# Mutations in a minibinder against a glyoxalase/bleomycin resistance protein/dioxygenase

A surface that mixes aromatic rings with acidic side chains poses a chemical problem: a binder must cover the rings without leaving the carboxylates stripped of water and unpaired. The strands and loops of the site on this target, a glyoxalase/bleomycin resistance protein/dioxygenase, presented such a mixture to a 63-residue minibinder.

Target sequence: MPPHEKLNYVEFPCKDLAATKSFFQDAFGWTFVDYGPQYSAFADEGLDGGFFQSDQAATTATGSALLVFYSQKLEETQKKVESAGGTIIKPIFSFPGGRRFQFTEPSGNEFAVWSDQ

Starting binder: DPNLLYEVRYTAKDKDGKPREYRVDVTEAARRMGLSKSKLEEQFPFAAERMKATGQEVIERRQ

Predicted complex (target, then binder):
């Protein structure tokens, strides 16, 4: 059973499902279940979630939540994101508790990765 | 519910541009990807709402 009253599932719009799936597979090793041609789901990546076909993108400029990955090897993760077709929109910057970069994946959805290392 | 199965049906053009009906056996697809039936039942309602909004047919059937 899902944990009572905890965040459990996230959904993103997605302009190009094939490109987005390839990105998360290549950068982070995600696997997907395709529920038809307009929805792909992932599980157990911190949350369960899905990408649904849309012309929109989840960006901080439009008021969407920013989902943040953790990495022990921030530079290595940034290279994987770039190599998989992501675009770095904020390079690694420091703050007292760690470091972070932000990127868009091929459909334009924004994410970040942070590290305490 | 082990007896409840899910299927999606849609029409799309094949490689030659000809309309074809396609079916996705969602229960089997989830099983092949290692998703438990319980997890499928948790996730699929979210996916189903999005698919219906885009005109895809979602079918629930019992074995």
């Amino acid at each position: 059973m899902p944990p009572h009253e905890k965040l459990n599932y996230v959904e993103f719009p997605c302009k190009d499902l094939a490109a987005t799936k390839s990105f998360f597979q290549d950068a982070f090793g995600w696997t997907f279940v395709d529920y038809g041609p307009q929805y792909s789901a992932f599980a157990d990546e911190g949350l369960d979630g899905g990408f649904f076909q849309s012309d929109q993108a989840a960006t901080t400029a439009t008021g969407s939540a920013l989902l943040v990955f953790y990495s022990q090897k921030l530079e290595e993760t940034q290279k994987k994101v770039e190599s998989a077709g992501g675009t770095i929109i904020k390079p690694i910057f420091s703050f007292p508790g760690g470091r972070r970069f932000q990127f868009t994946e091929p459909s334009g959805n924004e994410f970040a990765v942070w590290s305490d290392q | 519910d082990p007896n409840l199965l899910y299927e999606v049906r849609y029409t799309a053009k094949d490689k030659d541009g000809k309309p074809r009906e396609y079916r996705v056996d969602v229960t089997e697809a989830a099983r092949r990807m290692g998703l438990s039936k319980s997890k499928l039942e948790e996730q699929f309602p979210f996916a189903a709402e999005r698919m219906k909004a885009t005109g895809q047919e979602v079918i629930e059937r019992r074995q």

All structures were computed, and every verdict on binding came from a predicted interface rather than a measurement. Each step was made from, and compared with, the best design so far, called the parent. Residues belong to the binder unless marked as the target's.

Step 1. Ala29→Val altered a helix 1 residue that grazed target Val33. In helix 2, Glu42→Ala removed an acid lying against target Pro2 and near target Asp48, and Met51→Arg replaced a contact with target Tyr35 and Tyr39. Predicted binding was weaker, and the parent was retained. The variant could not be placed reliably; putting a charge against the two rings may have been costly.

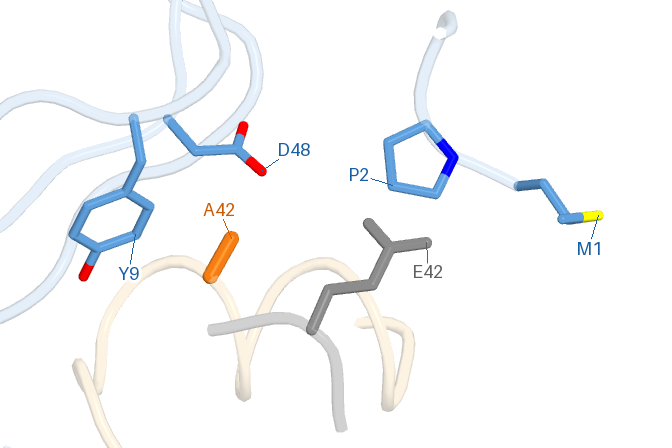
Glu42→Ala, overlaid on the parent's pose by target Met1, Pro2, Tyr9 and Asp48, with the old side chain gray, the new one orange and target residues blue. The close-ups each come from a single predicted structure, whose polar contacts are dashed; only those that persist from model to model count as bonds in the text.

Step 2. Phe46→Leu and Arg50→Asp in helix 2 accompanied the loop mutation Thr54→Asn. Phe46 had touched target Tyr9, Arg50 had paired with target Glu11 while resting on target Tyr39 and Phe52, and Thr54 had hydrogen-bonded to target Gln38. The set was predicted to diminish binding and was dropped. No dependable pose emerged, but an acid facing target Glu11 would plausibly be repelled.

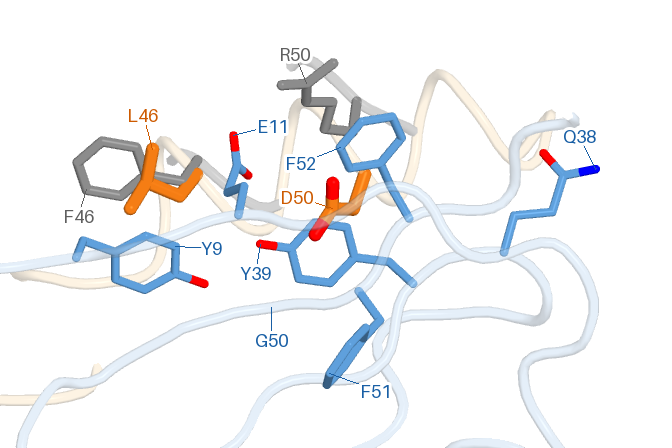
Arg50→Asp and Phe46→Leu, overlaid on the parent's pose by target Tyr9, Glu11, Tyr39 and Phe52.

Step 3. Helix 2 received Glu42→Asp, Gln43→Arg and Phe46→Trp. Glu42 had contacted target Pro2, and the other two target Tyr9; Gln43 also hydrogen-bonded to target Tyr35 and the backbone of target Phe42. The predicted effect was negative, so the parent stood. The complex was uncertain, although bulkier residues might have crowded target Tyr9 or disrupted the glutamine's hydrogen bonds.

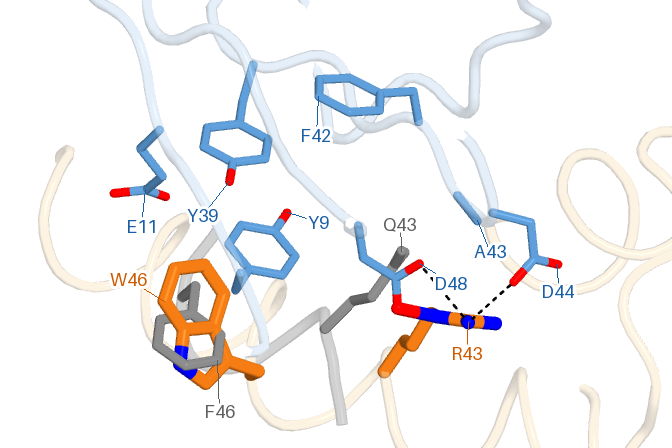
Gln43→Arg and Phe46→Trp with target Tyr9, Glu11, Tyr39, Phe42 and Asp48.

Step 4. Gly55→Asn in a loop and Arg61→Val in strand 3 changed residues with no persistent target contact. Predicted binding was much stronger, and the variant became the parent. Neither new residue engaged the target. Elsewhere, Val8 met target Tyr35, Tyr10 hydrogen-bonded to that residue's backbone, and Tyr22 replaced Tyr10 against target Pro37, while Lys39 lost its salt bridge to target Asp44. The benefit was presumably indirect, perhaps involving valine's preference for strands.

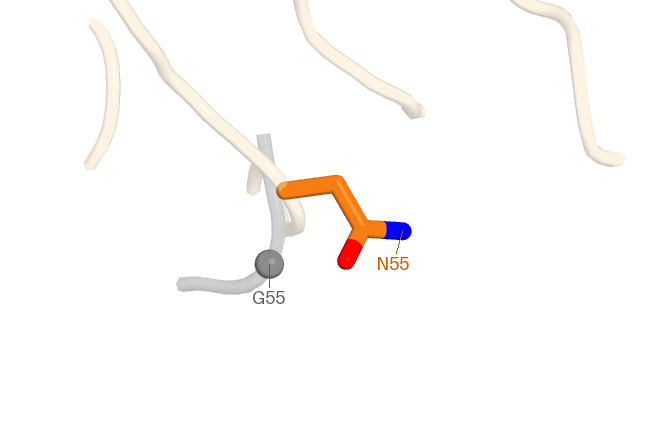
Gly55→Asn, with the earlier binder overlaid on the variant's pose and no target residue near enough to draw.

Step 5. Tyr10→Ile in strand 1 removed a ring that lay against target Tyr35 and bonded to its backbone, while Lys39→Asn in helix 2 removed the charge paired with target Asp48. The pair was predicted to diminish binding sharply and was discarded. No trustworthy placement was found; losing either polar interaction could have contributed.

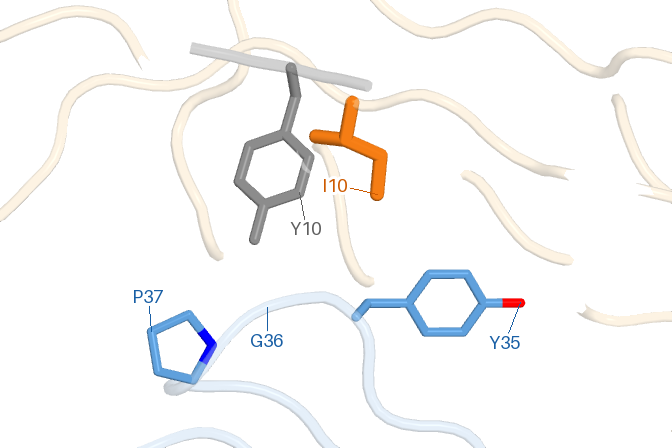
Tyr10→Ile with target Tyr35, Gly36 and Pro37.

Step 6. Leu40→Trp and Met51→Trp enlarged two helix 2 residues touching target Tyr35, with Met51 also reaching target Tyr39. The parent was kept, as predicted binding was far weaker. The binding geometry remained unresolved, but two indoles may have been too bulky for this patch.

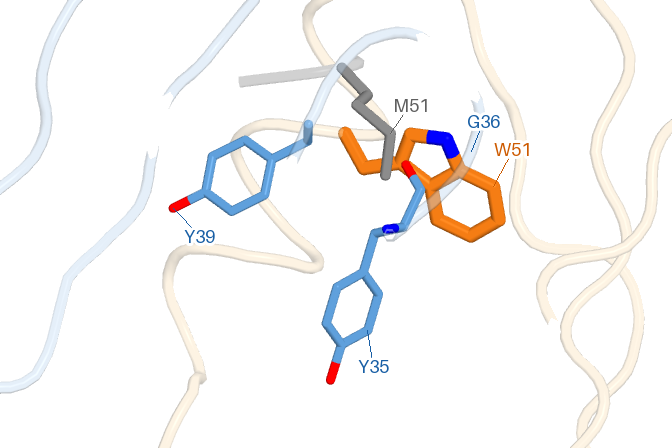
Met51→Trp with target Tyr35, Gly36 and Tyr39.

Step 7. Ala29→Val enlarged a contact with target Val33, and Arg50→Gln neutralized the residue spanning target Glu11, Tyr39 and Phe52. The predicted effect was strongly negative, and neither mutation was kept. Without a reliable pose, a lost salt bridge could not be distinguished from crowding by valine, which also featured in step 1.

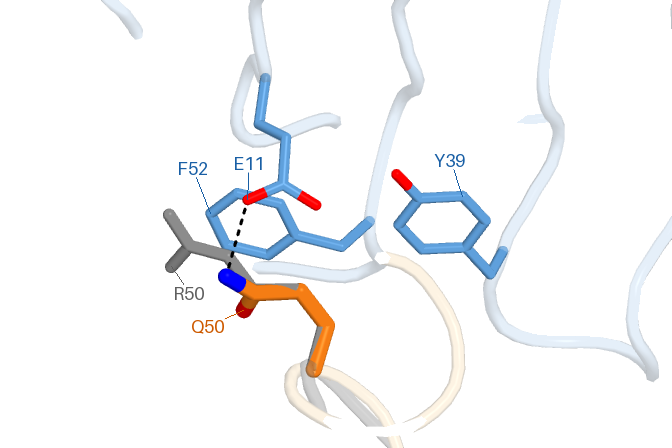
Arg50→Gln with target Glu11, Tyr39 and Phe52.

Step 8. Arg32→Lys, Glu42→Phe and Gln56→Gly came together. Arg32 in helix 1 had touched target Thr31 and bonded to the backbone of target Phe32, Glu42 only brushed target Pro2, and loop residue Gln56 had no lasting contact. Predicted binding was essentially unchanged, and the parent stayed. Phe42 reached target Tyr9 and Asp48, whereas Lys32 kept its packing without the hydrogen bond, so gains and losses may have cancelled.

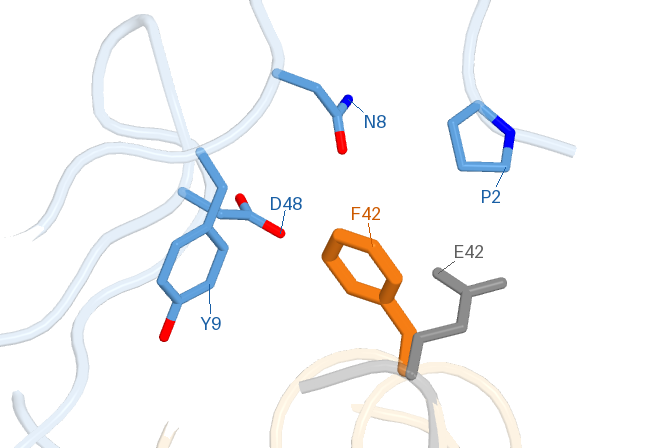
Glu42→Phe with target Pro2, Asn8, Tyr9 and Asp48.

Step 9. Glu42→Phe, at the position skimming target Pro2, was paired with Pro45→Arg, at a noncontacting position in helix 2. Together they were predicted to boost binding and were carried forward. Phe42 settled against target Tyr9, Lys39 regained target Asp44, and Arg45 made no regular contact. Aromatic packing and removal of a helical proline may both have helped, though step 8 suggested that phenylalanine did not guarantee a gain.

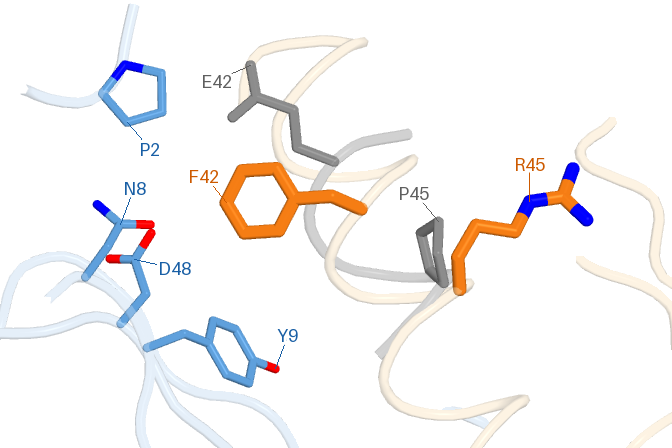
Glu42→Phe and Pro45→Arg with target Pro2, Asn8, Tyr9 and Asp48.

Step 10. Lys39→Arg exchanged the cation bridging target Asp44 and Asp48, alongside Arg23→Glu in strand 2 and Glu28→Ala in helix 1, both outside the interface. The predicted effect was positive, giving a new parent. Arg39 held both salt bridges, Phe42 added target Asp48, and Leu40 shifted onto target Val33 while its backbone bonded to target Tyr35. The broad guanidinium may span two acids better, but its contribution was not isolated.

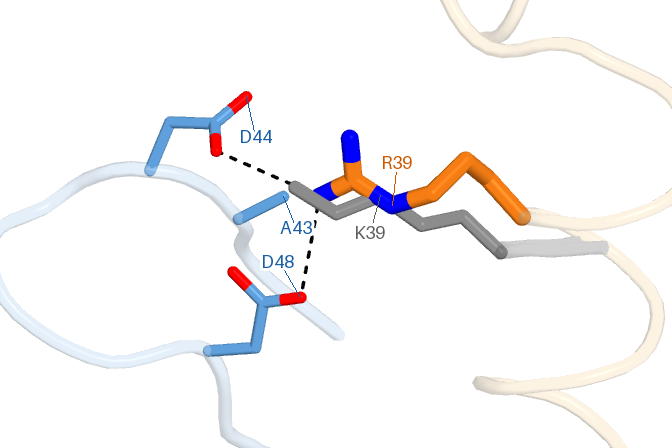
Lys39→Arg with target Ala43, Asp44 and Asp48.

Step 11. Met33→Lys put a charge where helix 1 covered target Thr31, Phe32, Val33 and Phe42, while Arg39→Lys and Arg50→His changed both salt-bridging residues. Predicted binding was much weaker, and the set was dropped. Lys33 left the patch for target Asp44 and Glu45, Lys39 kept both bridges, and His50 retained its packing but offered target Glu11 a hydrogen bond instead of a salt bridge. Lost nonpolar burial and charge pairing were plausible causes.

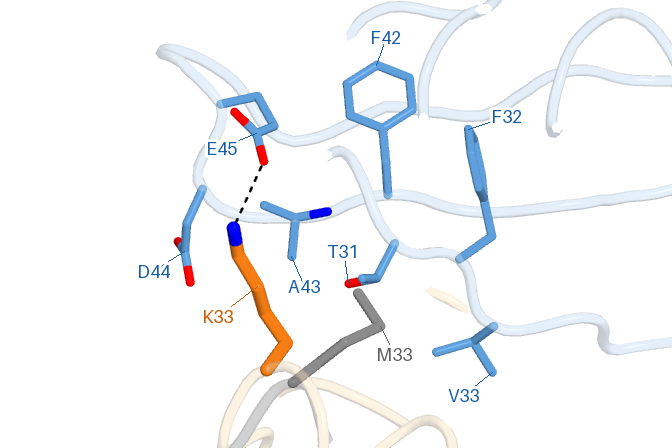
Met33→Lys with target Thr31, Phe32, Val33, Phe42, Asp44 and Glu45.

Step 12. Arg39→Met and Arg50→Glu replaced the partners of target Asp44, Asp48 and Glu11, and Phe46→Trp enlarged a ring lying on target Tyr9 and Glu11. A large negative effect was predicted, leaving the parent in place. No convincing complex formed in the model, possibly because two cations had been removed and an acid added opposite an acidic surface.

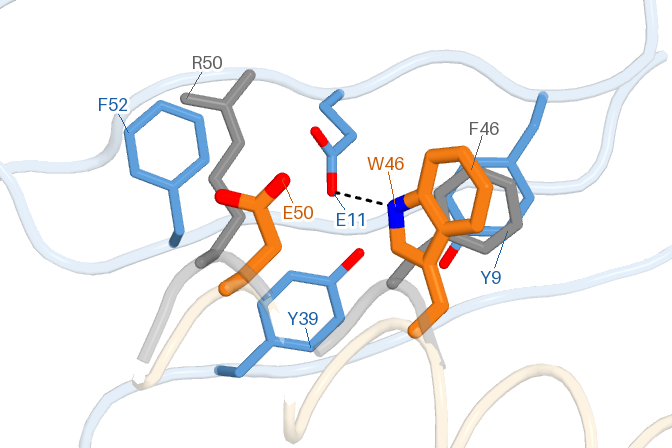
Arg50→Glu and Phe46→Trp with target Tyr9, Glu11, Tyr39 and Phe52.

Step 13. Tyr22→Ile shortened the strand 2 contact with target Pro37, and Ala47→Thr enlarged a helix 2 residue against target Tyr35 and Tyr39. These were predicted to diminish binding greatly and were not retained. Thr47 still touched both tyrosines, but Ile22 and Phe42 lost their packing, and the Lys13 backbone lost its bond to target Gln38. Either the missing ring or a helix displaced by threonine could have been responsible.

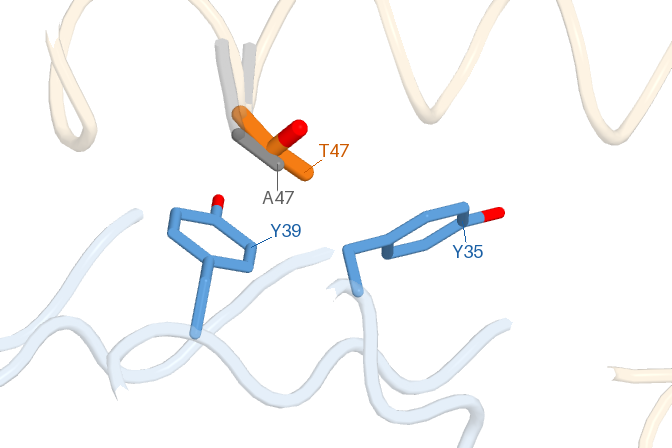
Ala47→Thr with target Tyr35 and Tyr39.

Step 14. Val26→His changed a loop contact with target Val33, and Met33→Tyr placed a ring over target Thr31, Phe32, Val33 and Phe42. Predicted binding was far weaker, so the parent remained. His26 hydrogen-bonded to target Tyr35, Tyr33 reached neither phenylalanine, and several other contacts rearranged. A rigid ring may fit this patch less well than flexible methionine.

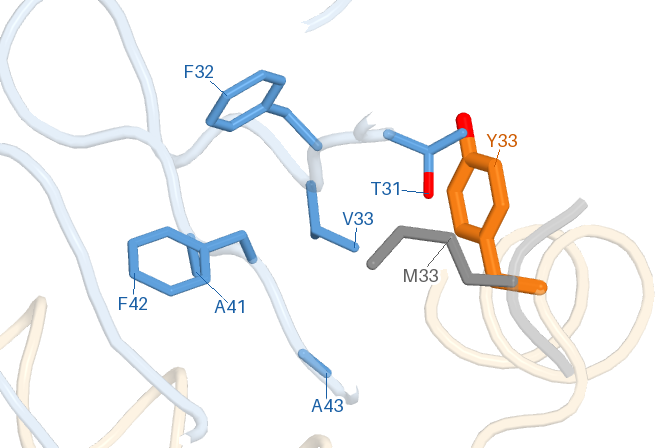
Met33→Tyr with target Thr31, Phe32, Val33 and Phe42.

Step 15. Tyr10→Ile and Lys13→Asn altered strand 1 residues that hydrogen-bonded to target Tyr35 and Gln38, respectively. The predicted effect was strongly negative, and both were discarded. Asn13 preserved its backbone bond, whereas Ile10 touched target Tyr35 without bonding, and Arg32 and Phe42 lost packing. Together with step 5, this suggested a role for the tyrosine, although it was never mutated alone.

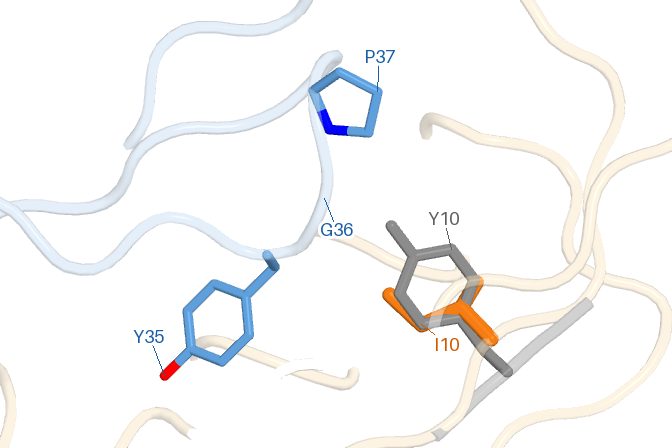
Tyr10→Ile beside target Tyr35, Gly36 and Pro37.

Step 16. Tyr10→Met and Tyr22→Gln replaced the rings contacting target Tyr35 and Pro37. Weaker binding was predicted, and the parent was kept. Both new side chains merely skimmed that target loop, and Lys13 lost its bond to target Gln38, suggesting that flexible chains held the loop less well than tyrosines.

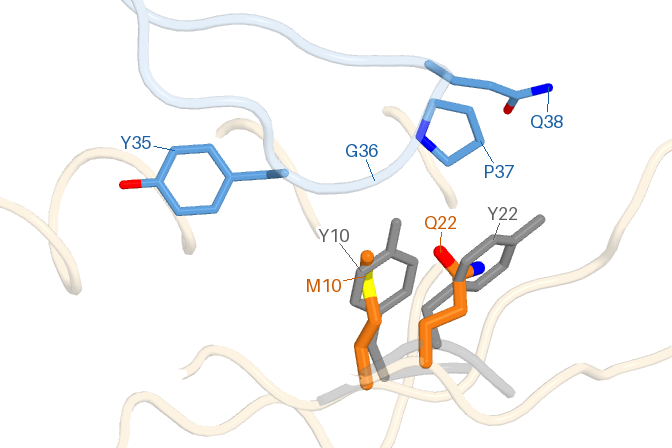
Tyr10→Met and Tyr22→Gln with target Tyr35, Gly36, Pro37 and Gln38.

The best design overall arose in step 10, with predicted binding far stronger than at the start and a confidently modelled interface. It carried Arg23→Glu, Glu28→Ala, Lys39→Arg, Glu42→Phe, Pro45→Arg, Gly55→Asn and Arg61→Val.

Final binder: DPNLLYEVRYTAKDKDGKPREYEVDVTAAARRMGLSKSRLEFQFRFAAERMKATNQEVIEVRQ

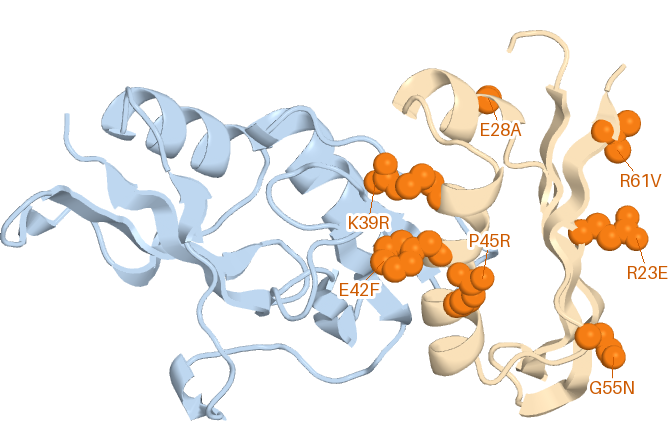
The final complex, with the target pale blue, the binder pale orange and side chains that differ from the start as orange spheres.

Because mutations always came in groups, the preferences of individual positions remained inferences. The predictions favored a helix 2 that met the target's acids with cations: Arg39 (or lysine, which made the same bridges) at target Asp44 and Asp48, and Arg50 at target Glu11. Between them, Phe42 and Phe46 covered target Tyr9. Hydrogen-bonding Gln43, small Ala47 and nonpolar Phe44 and Met51 surrounded target Tyr35 and Tyr39. Flexible, nonpolar Met33 suited the patch around target Val33 and Phe42, and tyrosines at binder positions 10 and 22 suited the target's loop from Tyr35 to Pro37. Every predicted gain also included mutations outside the interface, possibly acting through the fold.

The predictions disfavored combinations that removed the positive charge at binder position 39 or 50, put lysine or tyrosine at 33, replaced the tyrosines at 10 or 22, or added bulk at 29, 40, 43, 46, 47 or 51.